Mutating a minibinder against an RNA polymerase alpha subunit C-terminal domain-containing protein from Pedobacter

Target sequence: MKKDFPEELMHLPLETLKLSPKLKAVAEMHGFFSLADIARLDTQELEKRMGFSLHLIYEYVNFMEENGLGKYVDPA

Starting binder, the first template: SLKNFSEEDKKIIELMKQVAKIQSGKGPKNGAFPKKSYEKAEPIWDEIIELAEEYENVSPEVKEVVDALKSALDGDGPASGMDVFLEEFKKLVN

This is the structural model for those sequences.
Amino acid sequence: MKKDFPEELMHLPLETLKLSPKLKAVAEMHGFFSLADIARLDTQELEKRMGFSLHLIYEYVNFMEENGLGKYVDPA
Amino acid sequence: SLKNFSEEDKKIIELMKQVAKIQSGKGPKNGAFPKKSYEKAEPIWDEIIELAEEYENVSPEVKEVVDALKSALDGDGPASGMDVFLEEFKKLVN
């Protein structure tokens, strides 16, 4: 069940976003449809549990920050 | 000895040591991915990979650690990551 992200961008299909084809493919492999799905995990979990490469995590973090969504990356 | 490295191996190992210093320094995980560590280490990662591709006589055990680094940077799967690279590097030099 999707949660607490009021921003519409968090719920758009990843395929519609300006992300690399590799990030989209890896996200699809893990069943991630939207940014909200990815944001349920912190970056340590993305790397260690889901096996996201460091280059992909960096792209994800930059995209979130560029769109004013950095507060959802590794929240306090 | 079992740890007798060529000059090509030693060059790569020295760069790996620099990455280990940068990537082992853990800042507090308080709302941010460690972007500064990533950006500092990136040109050194690139040089390691470039040398491993250019050098003809890199030993198999050094190549395995280079492969662990590549997997941390670009690999897919839960058995990859910077911690895996750092552990393999420790085994290589100890």

Every structure and outcome here is computed, so how a design scores reflects a prediction and not an experiment.

Step 1. D74E lengthens the binder's loop residue Asp74, which meets target Lys22 in a backbone hydrogen bond. The variant scores level with the template, which stays. Glu74 forms a salt bridge with Lys22, but binder Ala72 and Leu73 lose backbone bonds to target Leu54 and His55. Gain and loss may cancel.

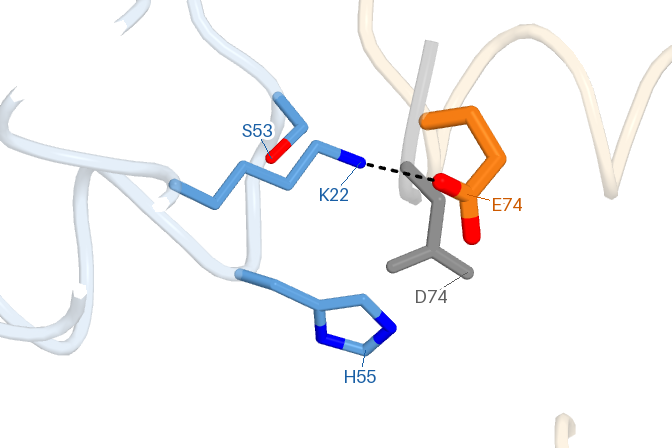
D74E beside target Lys22, Ser53 and His55, with the old side chain gray, the new one orange and target residues blue. The close-ups each come from a single predicted structure, whose polar contacts are dashed; the text goes by what most predictions agree on, which may be fewer bonds.

Step 2. D74S puts a small, neutral residue at the same position facing target Lys22. It scores below the template, and the binder can no longer be placed reliably. A negative charge near that lysine probably helps.

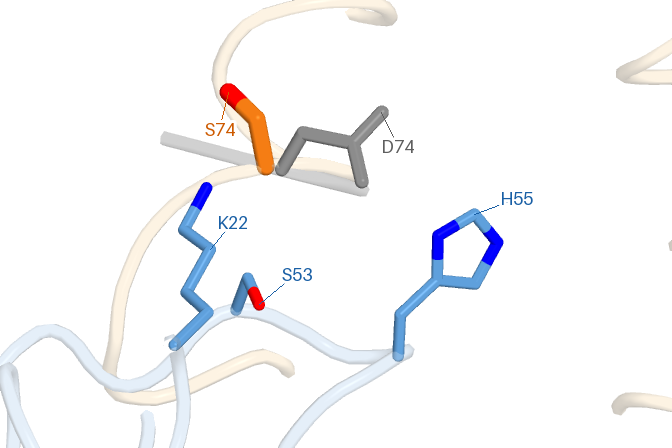
D74S, overlaid on the template's pose, with target Lys22, Ser53 and His55.

Step 3. G25S, W45L and P78D come together. Binder Gly25 has no lasting contact, Trp45 in helix 2 rests on target Leu54, and Pro78 in a loop grazes target Lys48, Arg49 and Gly51. The trio scores about even with the template and is not kept. The binder shifts, and Leu45 has no steady partner. Binder Asp76 gains a salt bridge to target Lys22 and Ala79 a backbone bond to target Gly51, perhaps offsetting the packing that binder Phe33 loses.

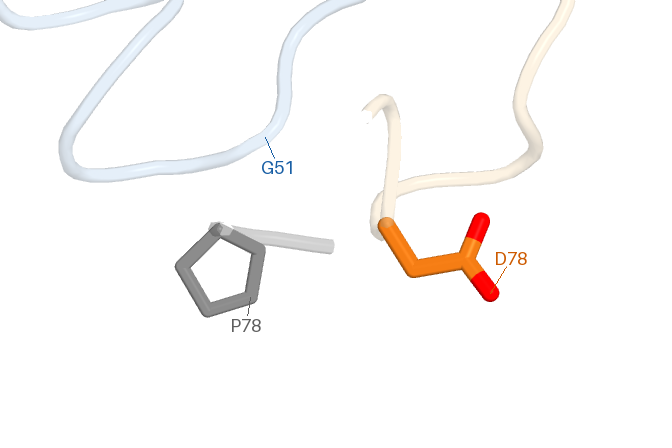
P78D near target Gly51, with the old binder overlaid on the new pose.

Step 4. E39A trims Glu39 in binder helix 2, which lies against target Tyr58 and hydrogen-bonds to it. The result falls below the template, with no dependable pose. Alanine may offer too little surface to the tyrosine ring.

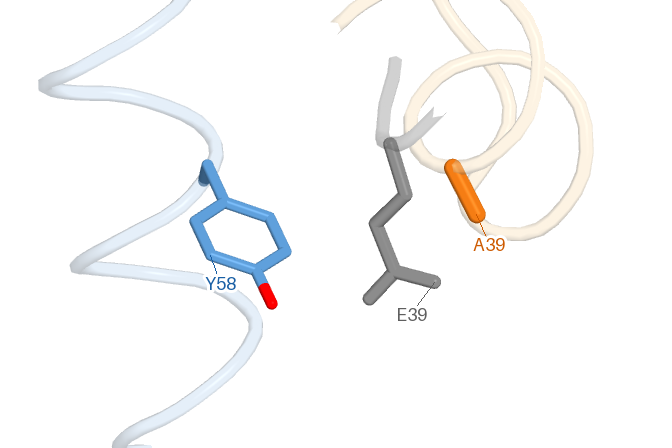
E39A next to target Tyr58.

Step 5. E39K reverses the charge of that same neighbor of target Tyr58. This also scores below the template and leaves the docking uncertain. Length alone is apparently not enough, and a positive charge may sit poorly so near binder Lys35.

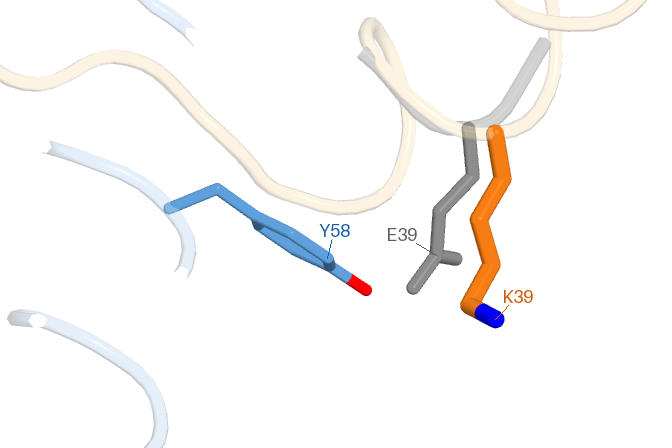
E39K, overlaid on the template's pose, with target Tyr58.

Step 6. A72V enlarges Ala72 in binder helix 3, whose backbone bonds to that of target Leu54. The template stays, as the variant scores below it and has no trustworthy placement. Where two backbones approach so closely, a branched side chain may not fit.

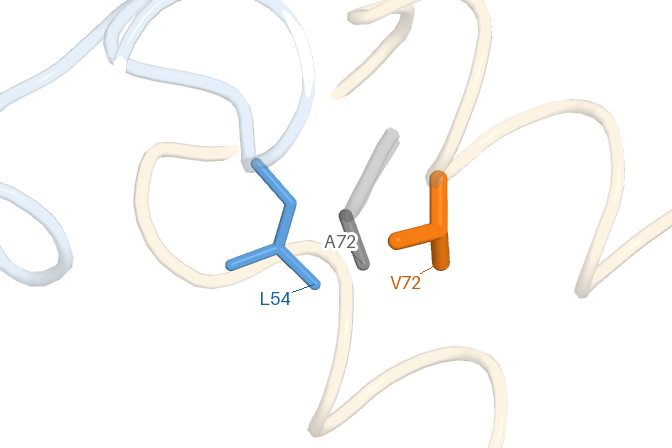
A72V beside target Leu54.

Step 7. P78V replaces the binder's loop proline that brushes target Lys48, Arg49 and Gly51. It scores above the template and takes its place. Val78 itself only skims Gly51, but binder Asp76 now pairs with target Lys22, Ala79 bonds backbone to backbone with Gly51, and Phe33 reaches target Leu54. Removing proline's ring may let the loop settle, although the same two loop bonds appeared in step 3 without a net gain.

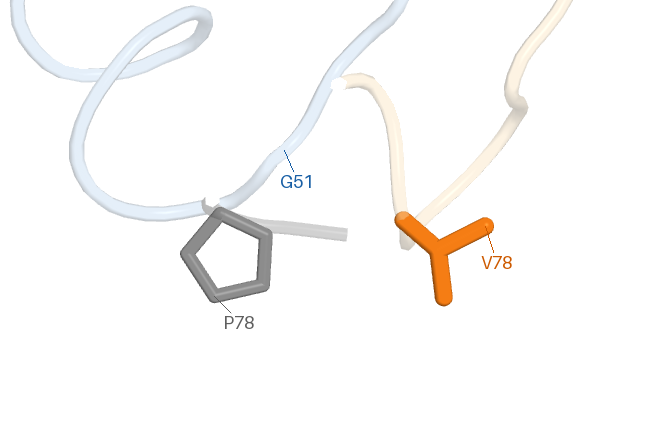
P78V near target Gly51, with the old binder overlaid on the new pose.

Step 8. D74E is applied to the Val78 template, where binder Asp74 only lightly touches target Ser53 and His55. It scores far below the template, and no reliable complex emerges. The mutation was neutral in step 1, so the rearranged loop may have less tolerance for a longer side chain.

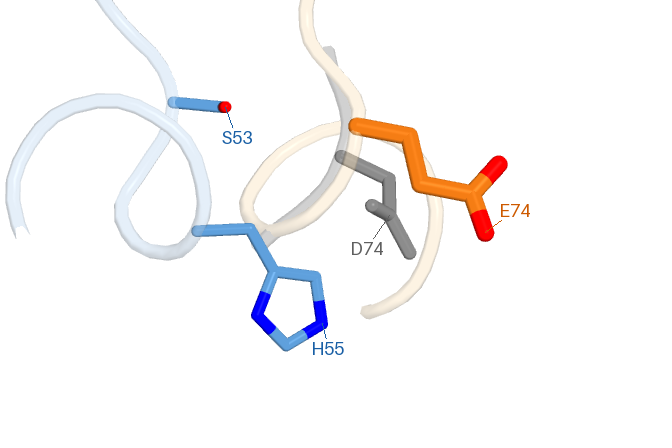
D74E with target Ser53 and His55.

Step 9. K35P alters Lys35 in binder helix 2, which lies across target Tyr58 and Val61, hydrogen-bonds to Asn62 and forms a salt bridge with Glu65. The variant lands far below the template, its pose unresolved. Proline offers neither lysine's long aliphatic stem nor its charged tip, and may also distort the helix.

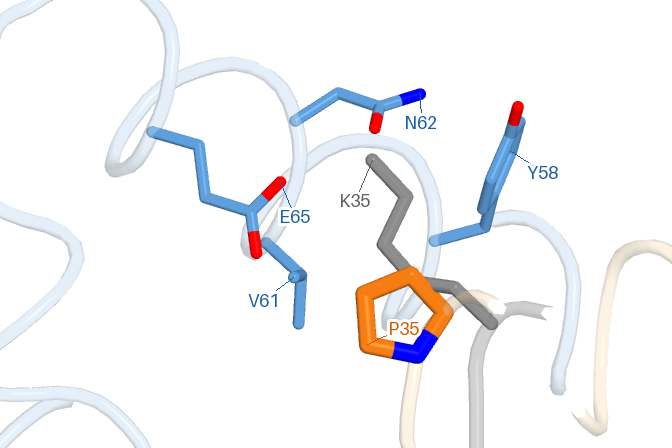
K35P facing target Tyr58, Val61, Asn62 and Glu65.

Step 10. K17E, Q23W and W45L are combined. In binder helix 1, Lys17 has no steady partner and Gln23 just reaches target Leu54, while Trp45 covers target Leu54 and His55. Together they score below the template. Trp23 packs against Leu54, but Leu45 makes no lasting contact, and binder Ala79 loses its hold on target Gly51 and Ser53. These losses may outweigh the gain, though no single mutation can be blamed.

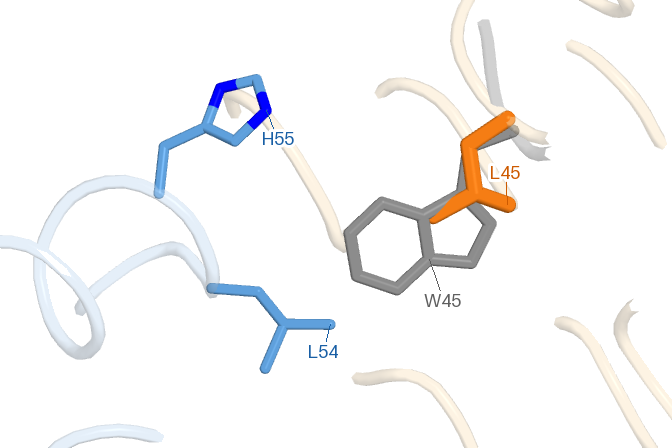
W45L with target Leu54 and His55.

Step 11. F33Y, D76E and F89Y are introduced together. Binder Phe33 contacts target Thr43, Leu54, Ile57, Tyr58 and Val61, with a backbone bond to target Asp74. Binder Asp76 engages target Lys22, Ser53 and Leu56, while Phe89 has no regular contact. The set scores far below the template and yields no credible pose. A hydroxyl in a largely nonpolar site or an overlong acid could each be responsible.

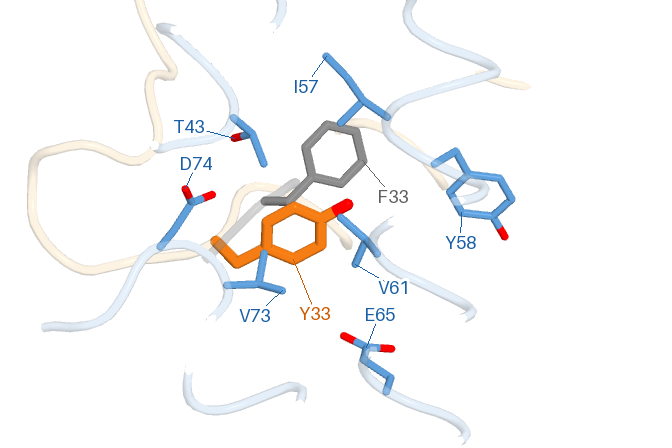
F33Y among target Thr43, Ile57, Tyr58, Val61, Glu65, Val73 and Asp74.

Step 12. P34Y changes Pro34 in binder helix 2, which has no steady contact with the target. Scoring far above the template, the variant replaces it. Tyr34 packs against target Thr43, Gln44, Glu47 and Ile57 and hydrogen-bonds to Glu47. Binder Phe33 gives up Thr43, Leu54 and Ile57, while binder Lys29 and Asn30 reach target Gln44 and Asp74. Tyrosine probably suits this mixed patch because its ring covers nonpolar surface and its hydroxyl can pair with the acid.

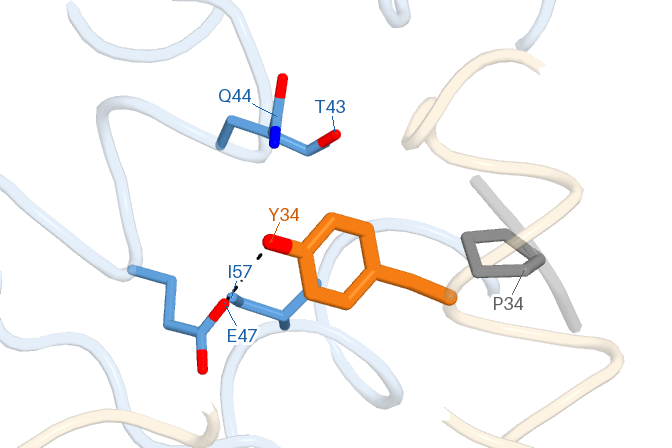
P34Y with target Thr43, Gln44, Glu47 and Ile57.

Step 13. E14S and Y55F change binder residues without steady target contacts, and D74E changes one that now forms a salt bridge with target Lys22 and leans on His55. The combination scores below the template. Glu74 has only a backbone bond to Lys22. The lost salt bridge is a plausible cause, but the other two mutations may contribute.

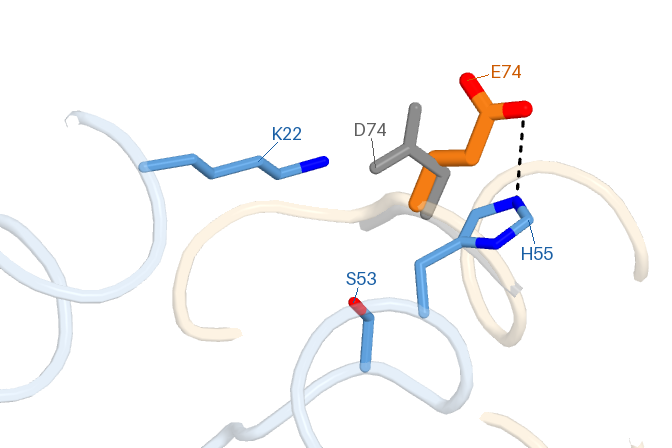
D74E near target Lys22, Ser53 and His55.

Step 14. Y34L, Y38I and A79L install three aliphatic side chains. Binder Tyr34 fills the patch around target Glu47, Tyr38 lies on target Leu54, His55 and Tyr58 and bonds to His55, and Ala79 meets target Gly51 and Ser53. This design scores far below the template. Leu34 retains only Thr43, Ile38 only Tyr58, and Leu79 rests on target Arg49 instead. The combined loss of aromatic surface and hydrogen bonds likely explains the drop.

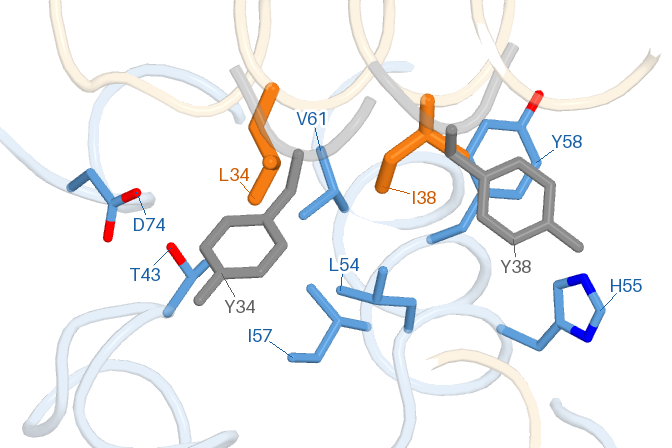
Y34L and Y38I with target Thr43, Leu54, His55, Ile57, Tyr58, Val61 and Asp74.

Step 15. Q23W, E39V and E54S are made together. Binder Gln23 grazes target Leu54, Glu39 packs and bonds with target Tyr58, and Glu54 has no lasting contact. The variant scores above the template, and all three mutations are carried forward. Trp23 covers Leu54, this time with Trp45 still present, and Val39 packs on Tyr58 without a hydrogen bond. Added nonpolar contact may be the benefit, but the credit cannot be divided.

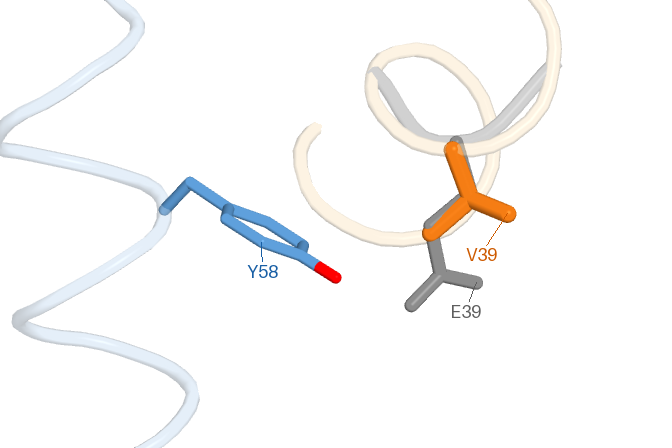
E39V beside target Tyr58.

Step 16. K29A shortens the binder loop residue that rests on target Gln44. It comes out below the template. Ala29 touches target Ala76 instead, the neighboring backbone forms new bonds with target Val73 and Asp74, and binder Tyr34 loses its hydrogen bond to target Glu47. The long lysine may hold this segment in a position that suits Tyr34.

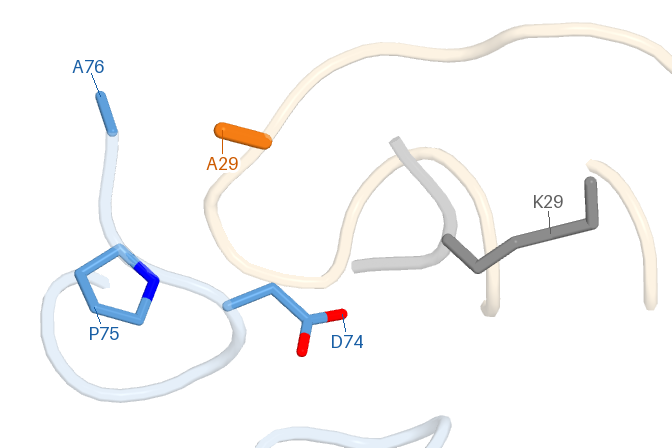
K29A with target Asp74, Pro75 and Ala76, the old binder overlaid on the new pose.

Step 17. N30M swaps the binder's polar loop residue lying against target Asp74 for a nonpolar one. The design scores far below the template. Met30 still touches Asp74, and binder Lys29 loses target Gln44. Methionine may be a poor neighbor for a carboxylate, but these modest contact changes do not explain so large a drop.

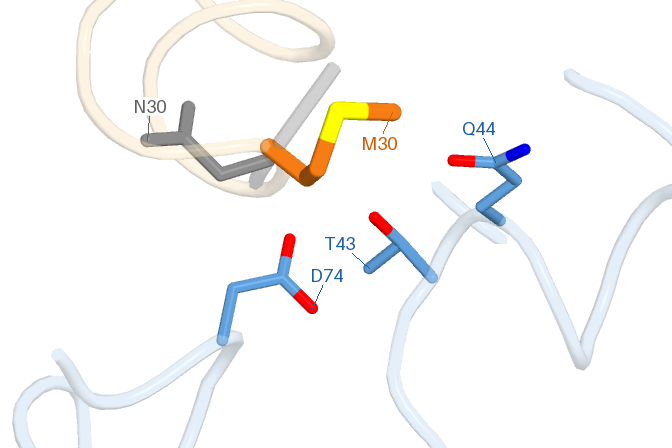
N30M with target Thr43, Gln44 and Asp74.

Step 18. L73H, G77K and G81M are combined. Leu73 in binder helix 3 packs on target Leu54 and makes backbone bonds with Ser53 and His55. In the following loop, Gly77 skims target Val26, Met29, His30, Met50 and Gly51, and Gly81 skims Glu47. The outcome is far below the template. His73 keeps the backbone bonds, but it and binder Trp45 lose their packing on Leu54, while Lys77 and Met81 hardly engage. Uncovering Leu54 and restricting the loop may both be costly.

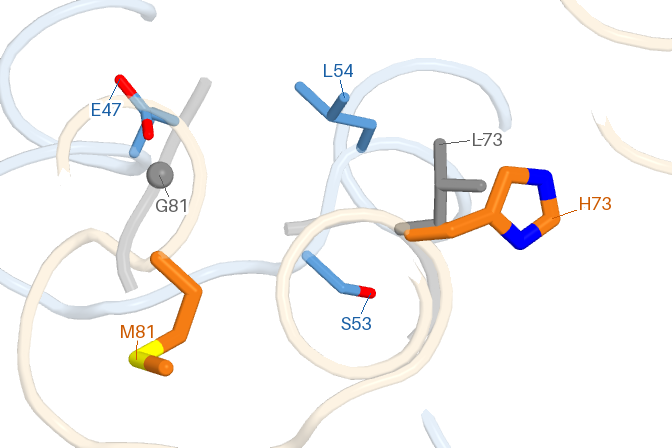
L73H and G81M with target Glu47, Ser53 and Leu54.

Step 19. N30H, G77Q and A79N alter three binder loop residues. Asn30 lies on target Asp74, Gly77 passes lightly over the surface around target Met29, and Ala79 bonds to target Gly51 and packs on Ser53. This set scores far below the template. Gln77 gains packing on Met29, but His30 scarcely reaches Asp74, Asn79 has no steady contact, and binder Tyr34 loses target Glu47. Larger side chains may unseat both loops.

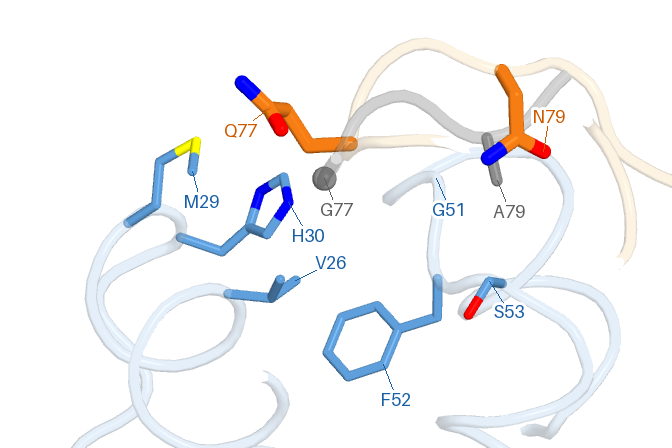
G77Q and A79N with target Val26, Met29, His30, Gly51, Phe52 and Ser53.

The best design is the template from step 15, carrying Q23W, P34Y, E39V, E54S and P78V. It scores far above the starting binder, and its interface is predicted with confidence.

Final sequence: SLKNFSEEDKKIIELMKQVAKIWSGKGPKNGAFYKKSYVKAEPIWDEIIELAESYENVSPEVKEVVDALKSALDGDGVASGMDVFLEEFKKLVN

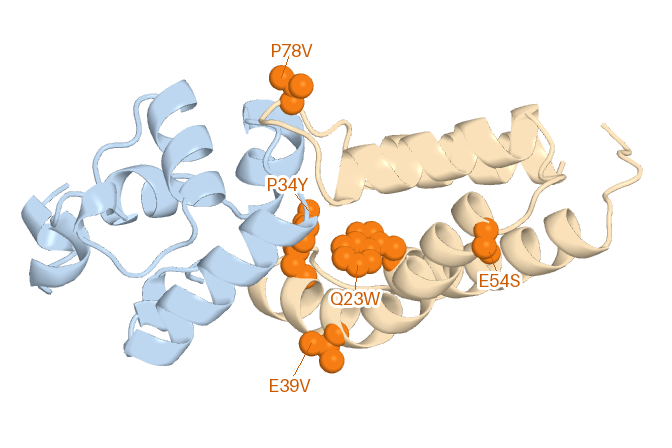
The final complex, with the target pale blue, the binder pale orange and side chains that differ from the start as orange spheres.

For this target, the predictions favor nonpolar cover around its Leu54, supplied by binder Trp23, Tyr34, Tyr38, Leu73, Trp45 and Met82. Tyrosines at binder positions 34 and 38 add hydrogen bonds to target Glu47 and His55, and Tyr34 brings the largest gain from a single mutation. Target Tyr58 is flanked by binder Tyr38, Val39 and the stem of Lys35, whose tip reaches target Asn62 and Glu65.

Around this core, the modelled complex pairs binder Asp74 and Asp76 with target Lys22, and binder Asp83 with target Lys48. Binder Ala72, Leu73 and Ala79 hold the target's backbone from Gly51 to His55, with valine preferred over proline at binder position 78. Lys29 and Asn30 are the preferred binder residues beside target Gln44 and Asp74.

The predictions argue against these binder changes: proline at 35, alanine or lysine at 39, valine at 72, and serine or glutamate at 74. With less certainty, because they were tested only in combinations, they also disfavor aliphatic replacements for the two interface tyrosines and bulky side chains at positions 77, 79 and 81.